Fitting a nanobody to carboxymuconolactone decarboxylase

An arginine stands out among acidic neighbors on one helix of the target, a bacterial carboxymuconolactone decarboxylase. The site also includes hydrophobic side chains, a second helical stretch and nearby loops. Nothing here has been tested at the bench: all structures and effects on binding are computed.

Target: MAIAGTQAARRKPMAENDELRDKALEVMVQLFGGGVKGEAMPARELAPEFFELASTFCFGGFWARPGLDLRSRSLCTVAQLAALGRSDELKIHLQGALNLGVSREELLEVLMQTSQYTGIPAAVAALNAAAEVLAPA

Starting nanobody: QVQLVESGGGLVQPGGSLRLSCAASGFTLGEYDMYWVRQAPGKGPEWLSHMSAFFDTTKYTDSVKGRFTISRDNAKNTLYLQMNSLKPDDTAVYYCVALTPGKDKKDYWGQGTQVTVSS

Modelled complex:
Amino acid sequence: MAIAGTQAARRKPMAENDELRDKALEVMVQLFGGGVKGEAMPARELAPEFFELASTFCFGGFWARPGLDLRSRSLCTVAQLAALGRSDELKIHLQGALNLGVSREELLEVLMQTSQYTGIPAAVAALNAAAEVLAPA
Amino acid sequence: QVQLVESGGGLVQPGGSLRLSCAASGFTLGEYDMYWVRQAPGKGPEWLSHMSAFFDTTKYTDSVKGRFTISRDNAKNTLYLQMNSLKPDDTAVYYCVALTPGKDKKDYWGQGTQVTVSS
Repeated sequence: MAIAGTQAARRKPMAENDELRDKALEVMVQLFGGGVKGEAMPARELAPEFFELASTFCFGGFWARPGLDLRSRSLCTVAQLAALGRSDELKIHLQGALNLGVSREELLEVLMQTSQYTGIPAAVAALNAAAEVLAPA
Repeated sequence: QVQLVESGGGLVQPGGSLRLSCAASGFTLGEYDMYWVRQAPGKGPEWLSHMSAFFDTTKYTDSVKGRFTISRDNAKNTLYLQMNSLKPDDTAVYYCVALTPGKDKKDYWGQGTQVTVSS
């Protein structure tokens, strides 16, 4: 049974009331709800406030903008991370794309297409990283 | 359906320690802003500690800073409050509270667990 809070309970006295943070959390639930944790990134444990700020800016400031939908932004992000060789971040965002309903087949197409301008070895590296996330059901 | 169940309360001597647990069901605990709140007899609710959704950043009110530690075990979907150096003034019912993310926020409260600090 939930106990309704007082007027004071609605003010969130310890958390900063921040529109940007609220937008970021809405995006993050869709991308990472029930999913990937920061435990695979030791830096999150070392500097949690940095990661909260960085994630707030990224997801609240850019992902939440209305001019492009989350699915399209996710595909762009996967392509960028693959092209930059950021394997740890790529795995996180591959799972995020799956959470948004992007199919594994679509993600493979995105990764293969990066070879056109990044070269075959970079695409192979991205596919190797992706194998850990896109394993067949 | 969100549900929070606190446990670990009891009677303890001044200077002692207790660890409270808050088992969450119906949601992933790490996706919500989580709080510990206590209500002592004859007083209003006191919001003691916060653990942020997704990030593990923590905040504490001055009355418990340095003595209490909030933590989260995502594998067990459980929030904890480690309470050290307990004082009689810490006697209260302790509640775990979850706030939904986003614009239409709702708060969910557990049933509370009694902590009594007495000689």

Numbering is sequential along each chain, not by an antibody scheme. Mutations are always in the binder, and each variant is compared with its parent, the best design so far.

What do D33E and K59R do? Asp33 in CDR1 forms a salt bridge with target Arg21, and Lys59 in CDR2 touches target Met14 and hydrogen-bonds to its backbone. Prediction: the variant ranks higher and becomes the parent. Glu33 keeps the bridge, while Arg59 touches Met14 without the bond. The pose shifts and binder Glu31 gains a bond to the target Gly35 backbone, so a better overall seating may be responsible.

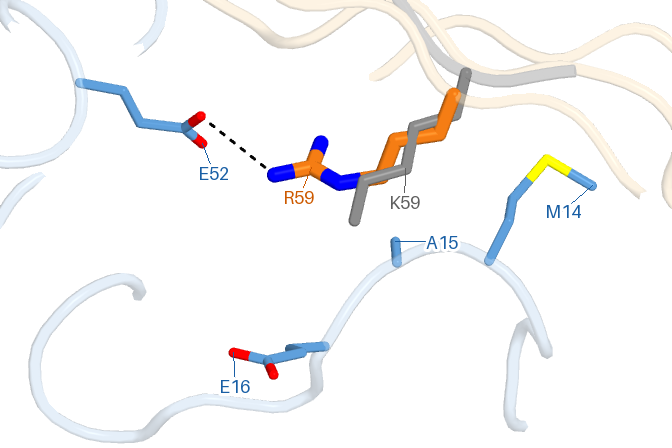
K59R near target Met14 and Glu16, with the old side chain gray, the new one orange and target residues blue. These views use one predicted model apiece and draw its polar contacts as dashes; only those that persist from model to model count as bonds in the text.

How do Y35F, S52I and L99A fare? Tyr35 in CDR1 rests on target Lys12, which Leu99 in CDR3 only grazes; Ser52 in CDR2 brushes target Arg21 and Glu52. Prediction: they rank far lower. No reliable pose emerges, leaving the cause unclear.

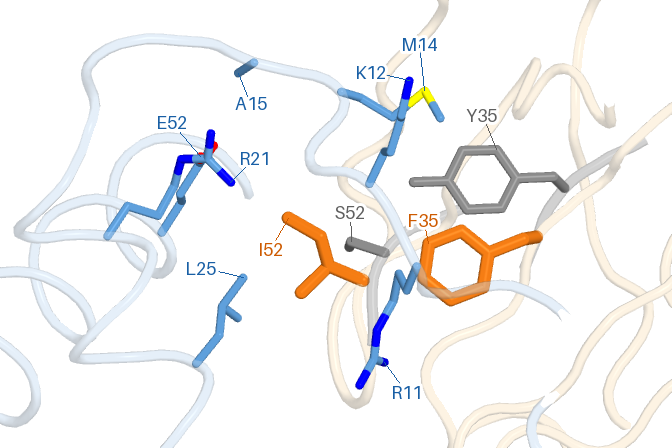
Y35F and S52I near target Lys12, Arg21 and Glu52.

What about T28Y, where Thr28 in CDR1 makes no lasting contact? Prediction: the mutation is computed to be favorable and is kept. Tyr28 lies against target Gly34 and Gly35. Glycines leave backbone exposed, which probably suits a flat ring.

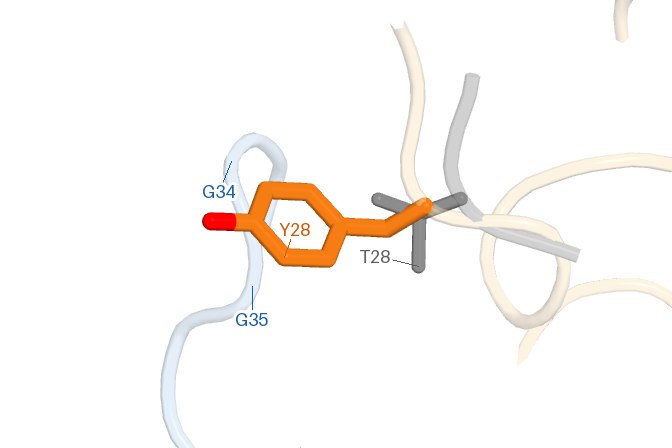
T28Y beside target Gly34 and Gly35.

What happens with F54W, F55V and T57L in CDR2? Phe54 contacts target Met28, Val29 and Phe32; Phe55 contacts target Leu25, Met28, Phe51, Glu52 and Ser55; Thr57 hydrogen-bonds to target Glu52. Prediction: the set is computed to be strongly unfavorable. The model cannot place the binder with confidence, perhaps because three closely fitted side chains change shape at once.

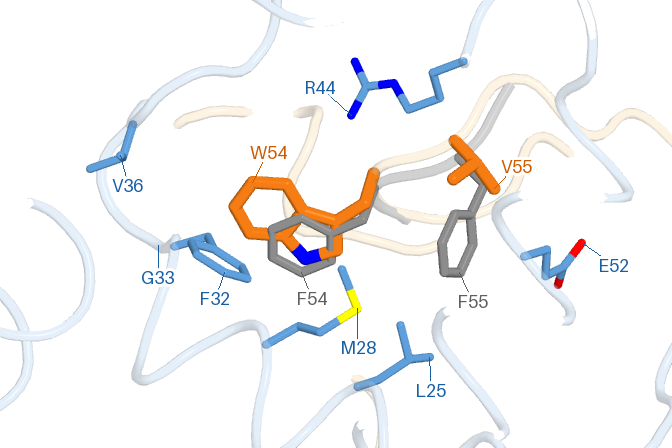
F54W and F55V, overlaid on the parent's pose, near target Met28, Phe32 and Glu52.

And F55K alone, replacing the ring beside target Met28 and Phe51? Prediction: it ranks far lower, without a dependable pose. Although target Glu52 is close, a flexible, charged chain is probably a poor substitute for a ring on this partly hydrophobic surface.

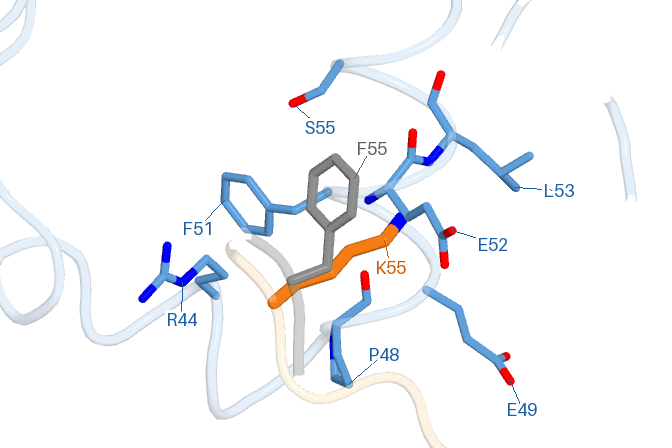
F55K, overlaid on the parent's pose, near target Phe51, Glu52 and Ser55.

What does F54Q do where Phe54 meets target Met28, Val29 and Phe32? Prediction: the change is computed to be highly unfavorable. Gln54 touches target Leu25 and Met28 and bonds to the Gly33 backbone, but loses Val29 and Phe32. One hydrogen bond apparently cannot repay the lost hydrophobic packing.

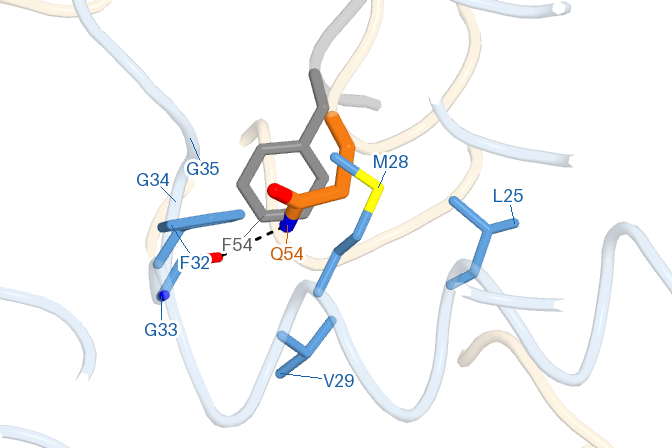
F54Q among target Leu25, Met28, Val29 and Phe32.

How does E33G fare, given Glu33's salt bridge to target Arg21? Prediction: the variant ranks far below the parent. Its placement becomes uncertain, suggesting that this charge pair helps anchor the binder.

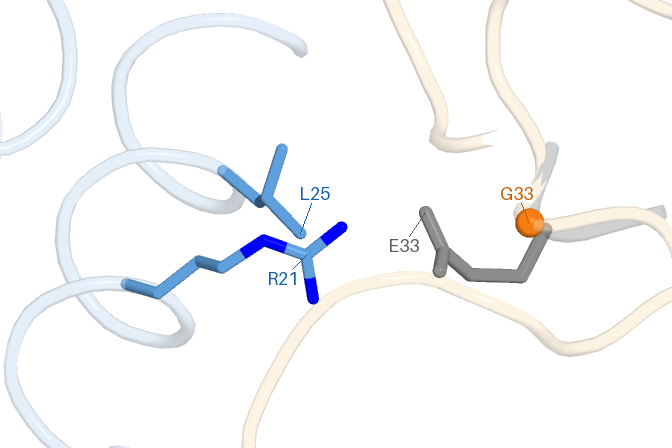
E33G near target Arg21 and Leu25.

What follows from Y28P and F55W? Tyr28 covers target Gly34 and Gly35, and Phe55 sits between target Leu25, Met28 and Phe51. Prediction: the pair ranks lower. Pro28 loses the glycines, while Trp55 trades target Leu25 for Arg44 and hydrogen-bonds to Ser55. Binder Phe54 also leaves target Phe32. Either the missing ring or the enlarged one could be the cost.

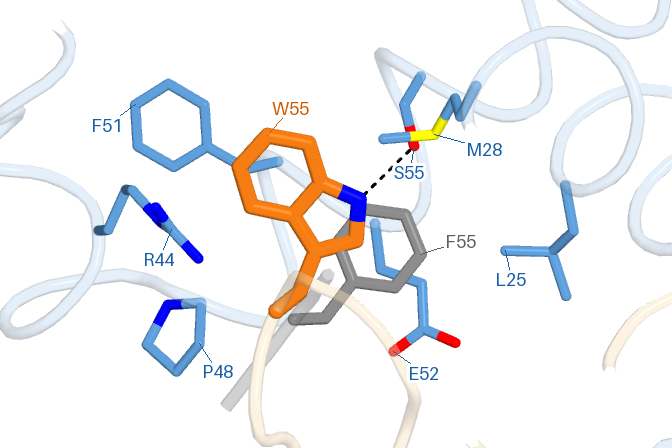
F55W among target Met28, Arg44, Phe51 and Ser55.

What of F54I, on the patch formed by target Met28, Val29 and Phe32? Prediction: it is computed to be very unfavorable. No trustworthy pose results, so hydrophobicity alone seems insufficient.

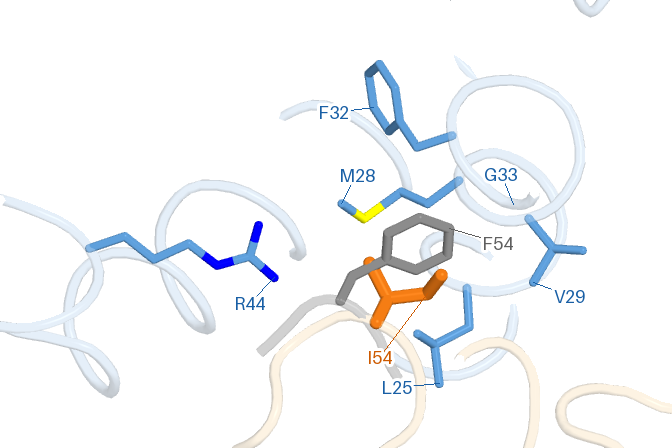
F54I near target Met28, Val29 and Phe32.

And F54V, in place of the same ring? Prediction: this too ranks far lower, with the pose unresolved. Short, branched side chains probably cannot span the surface that phenylalanine covers.

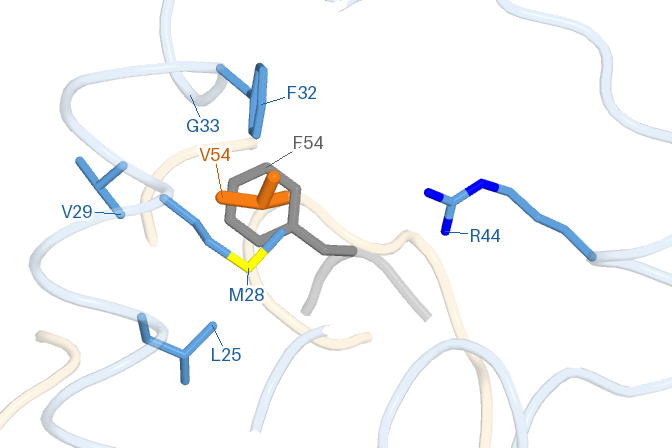
F54V near target Met28, Val29 and Phe32.

What do D56M, L99E and K103R bring? Asp56 in CDR2 lies near the like charge of target Glu45. In CDR3, Leu99 grazes target Lys12, and the backbone of Lys103 bonds to target Glu26. Prediction: the combination ranks higher and is the new parent. Met56 makes only glancing contact but removes the charge clash. Glu99 forms a salt bridge with target Lys12, as does binder Asp107. Arg103 bridges target Glu19 and Glu26, despite the nearby positive Lys23. Better charge matching is the likely reason, though no single mutation can be credited.

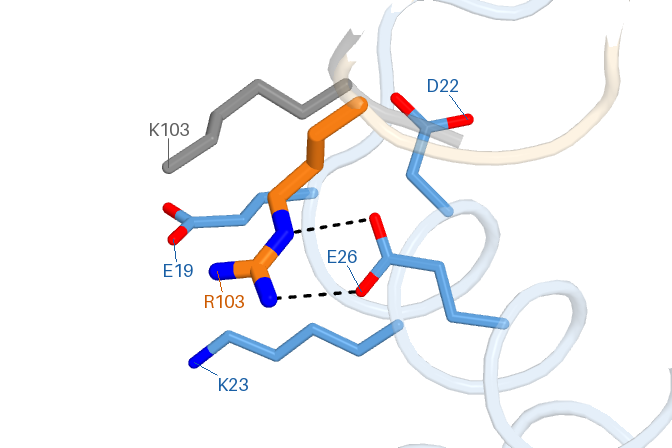
K103R among target Glu19, Asp22, Lys23 and Glu26.

How about E31K and R103F? Glu31 in CDR1 bonds to the backbone of target Gly34 and Gly35, and Arg103 pairs with target Glu19 and Glu26. Prediction: the variant ranks much lower. Lys31 still touches target Gly33 and Phe103 still lies along the helix, but those hydrogen bonds and salt bridges vanish. Packing alone seems unable to replace them.

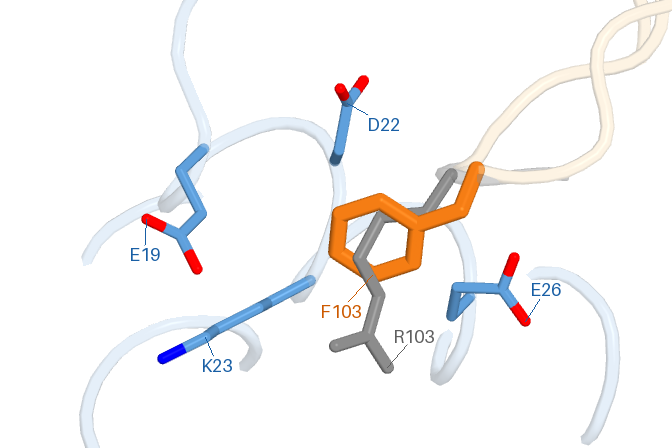
R103F beside target Glu19, Asp22, Lys23 and Glu26.

What comes of E33T, T57V and D107S? Glu33 pairs with target Arg21, Thr57 bonds to target Glu52, and Asp107 in CDR3 pairs with target Lys12. Prediction: together they are computed to be strongly unfavorable. All three polar links go, although Val57 touches target Pro48, Glu49 and Glu52. Given E33G, losing the Arg21 bridge is a likely contributor.

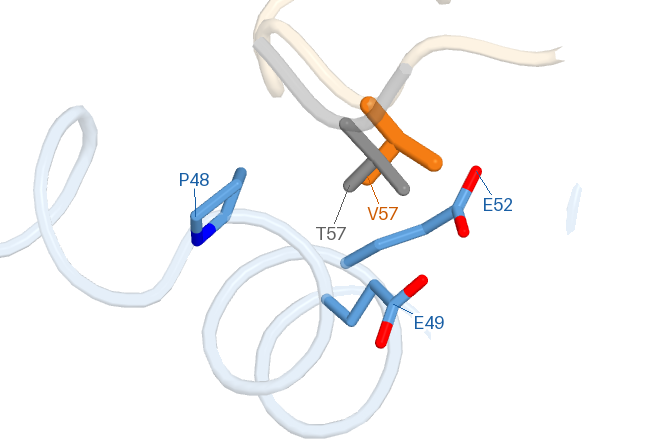
T57V near target Pro48, Glu49 and Glu52.

Where do Y28G, E31P and R103S lead? Tyr28 and Glu31 hold the target's glycine loop, and Arg103 bridges target Glu19 and Glu26. Prediction: the variant falls far lower in rank. Gly28 loses contact, Pro31 merely touches target Gly33, and Ser103 hydrogen-bonds to Glu26 with no salt bridge. Two parts of the interface probably loosen together.

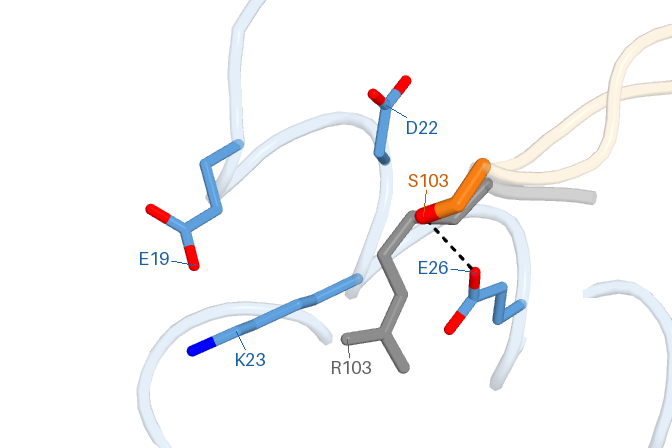
R103S near target Glu19 and Glu26.

What about Y28M, G102R and D104P? Tyr28 lies on target Gly34 and Gly35. In CDR3, Gly102 skims target Asp22, Leu25 and Glu26, and Asp104 skims Glu26. Prediction: the set is computed to be unfavorable. Arg102 reaches target Glu26, Val29 and Gln30, but binder Met28 keeps only Gly34, Pro104 makes no stable contact, and Arg103 loses target Glu19. Replacing a glycine and adding a proline may distort CDR3.

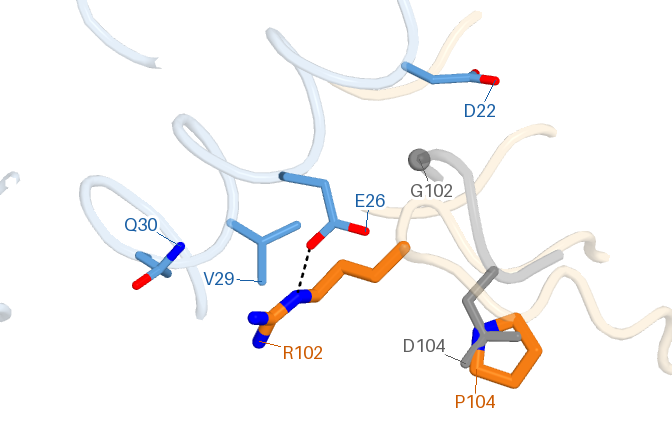
G102R and D104P near target Glu26, Val29 and Gln30.

How do E33I, F55Y and M56K fare? Glu33 pairs with target Arg21, Phe55 contacts target Met28 and Phe51, and Met56 brushes target Arg44, Glu45 and Pro48. Prediction: they rank far lower. No convincing pose is found. Losing the acid at 33 could be enough, so this says little about the other two.

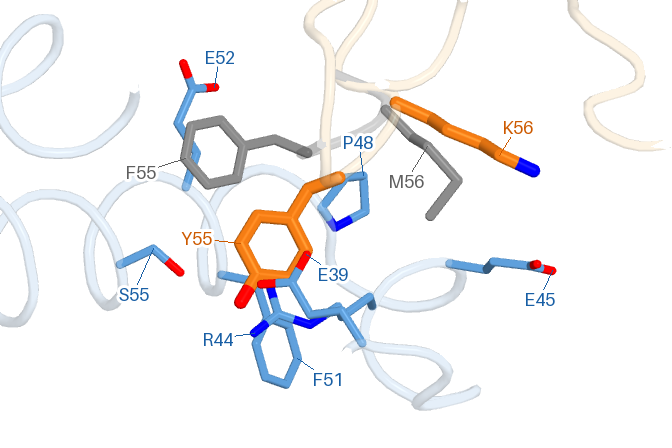
F55Y and M56K, overlaid on the parent's pose, near target Arg44, Glu45 and Phe51.

What do Y35F, F55L and R59K do? Tyr35 touches target Lys12, and Phe55 touches target Met28, Phe51, Glu52 and Ser55. In this parent, Arg59 bonds to the target Met14 backbone and bridges to Glu16. Prediction: the variant ranks lower. Phe35 adds target Ala15, but Leu55 loses Phe51 and Ser55, and Lys59 keeps only the backbone bond. Reduced reach at 55 and 59 may explain it.

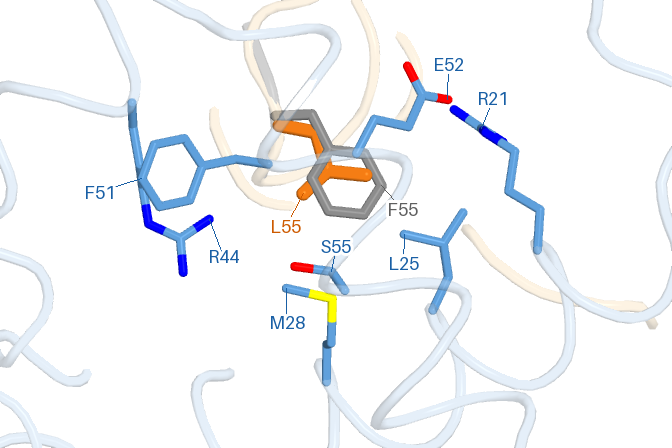
F55L among target Met28, Phe51, Glu52 and Ser55.

And D107N, where Asp107 forms a salt bridge with target Lys12? Prediction: it ranks about level, and the parent stays. Asn107 hardly reaches the lysine. The bridge seems dispensable, perhaps because binder Glu99 already pairs with that charge.

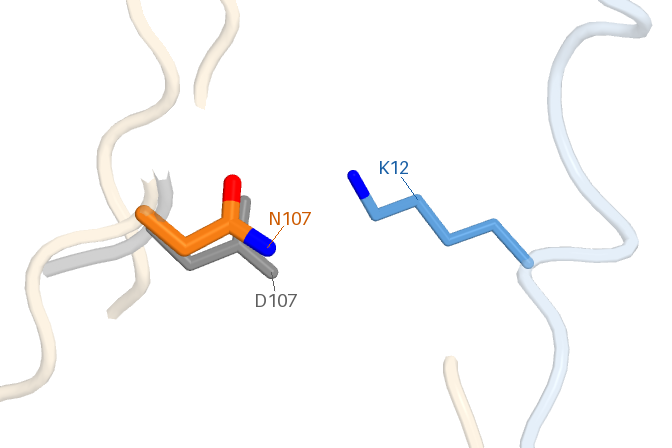
D107N beside target Lys12.

The best design carries T28Y, D33E, D56M, K59R, L99E and K103R. It ranks far higher than the start, and its interface is predicted with confidence.

Final nanobody: QVQLVESGGGLVQPGGSLRLSCAASGFYLGEYEMYWVRQAPGKGPEWLSHMSAFFMTTRYTDSVKGRFTISRDNAKNTLYLQMNSLKPDDTAVYYCVAETPGRDKKDYWGQGTQVTVSS

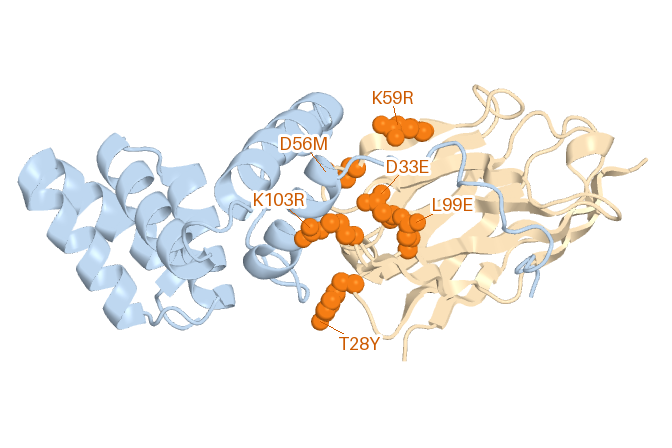
The final complex, with the target pale blue, the binder pale orange and side chains that differ from the start as orange spheres.

The predictions favor a hydrophobic center surrounded by matched charges. Binder Phe54 covers target Met28, Val29 and Phe32, and Phe55 sits against target Met28 and Phe51. An acid at binder position 33 meets target Arg21, and tyrosine at 28 lies on the glycine loop. With less certainty, since they changed only in groups, the predictions also favor Glu31 at that loop, Arg59 at target Met14 and Glu16, Glu99 at target Lys12, Arg103 at target Glu19 and Glu26, and an uncharged residue at 56. The acid at 107 appears optional. They argue against polar or short, branched side chains at 54, lysine at 55, removing the acid at 33, and trading salt bridges for packing alone.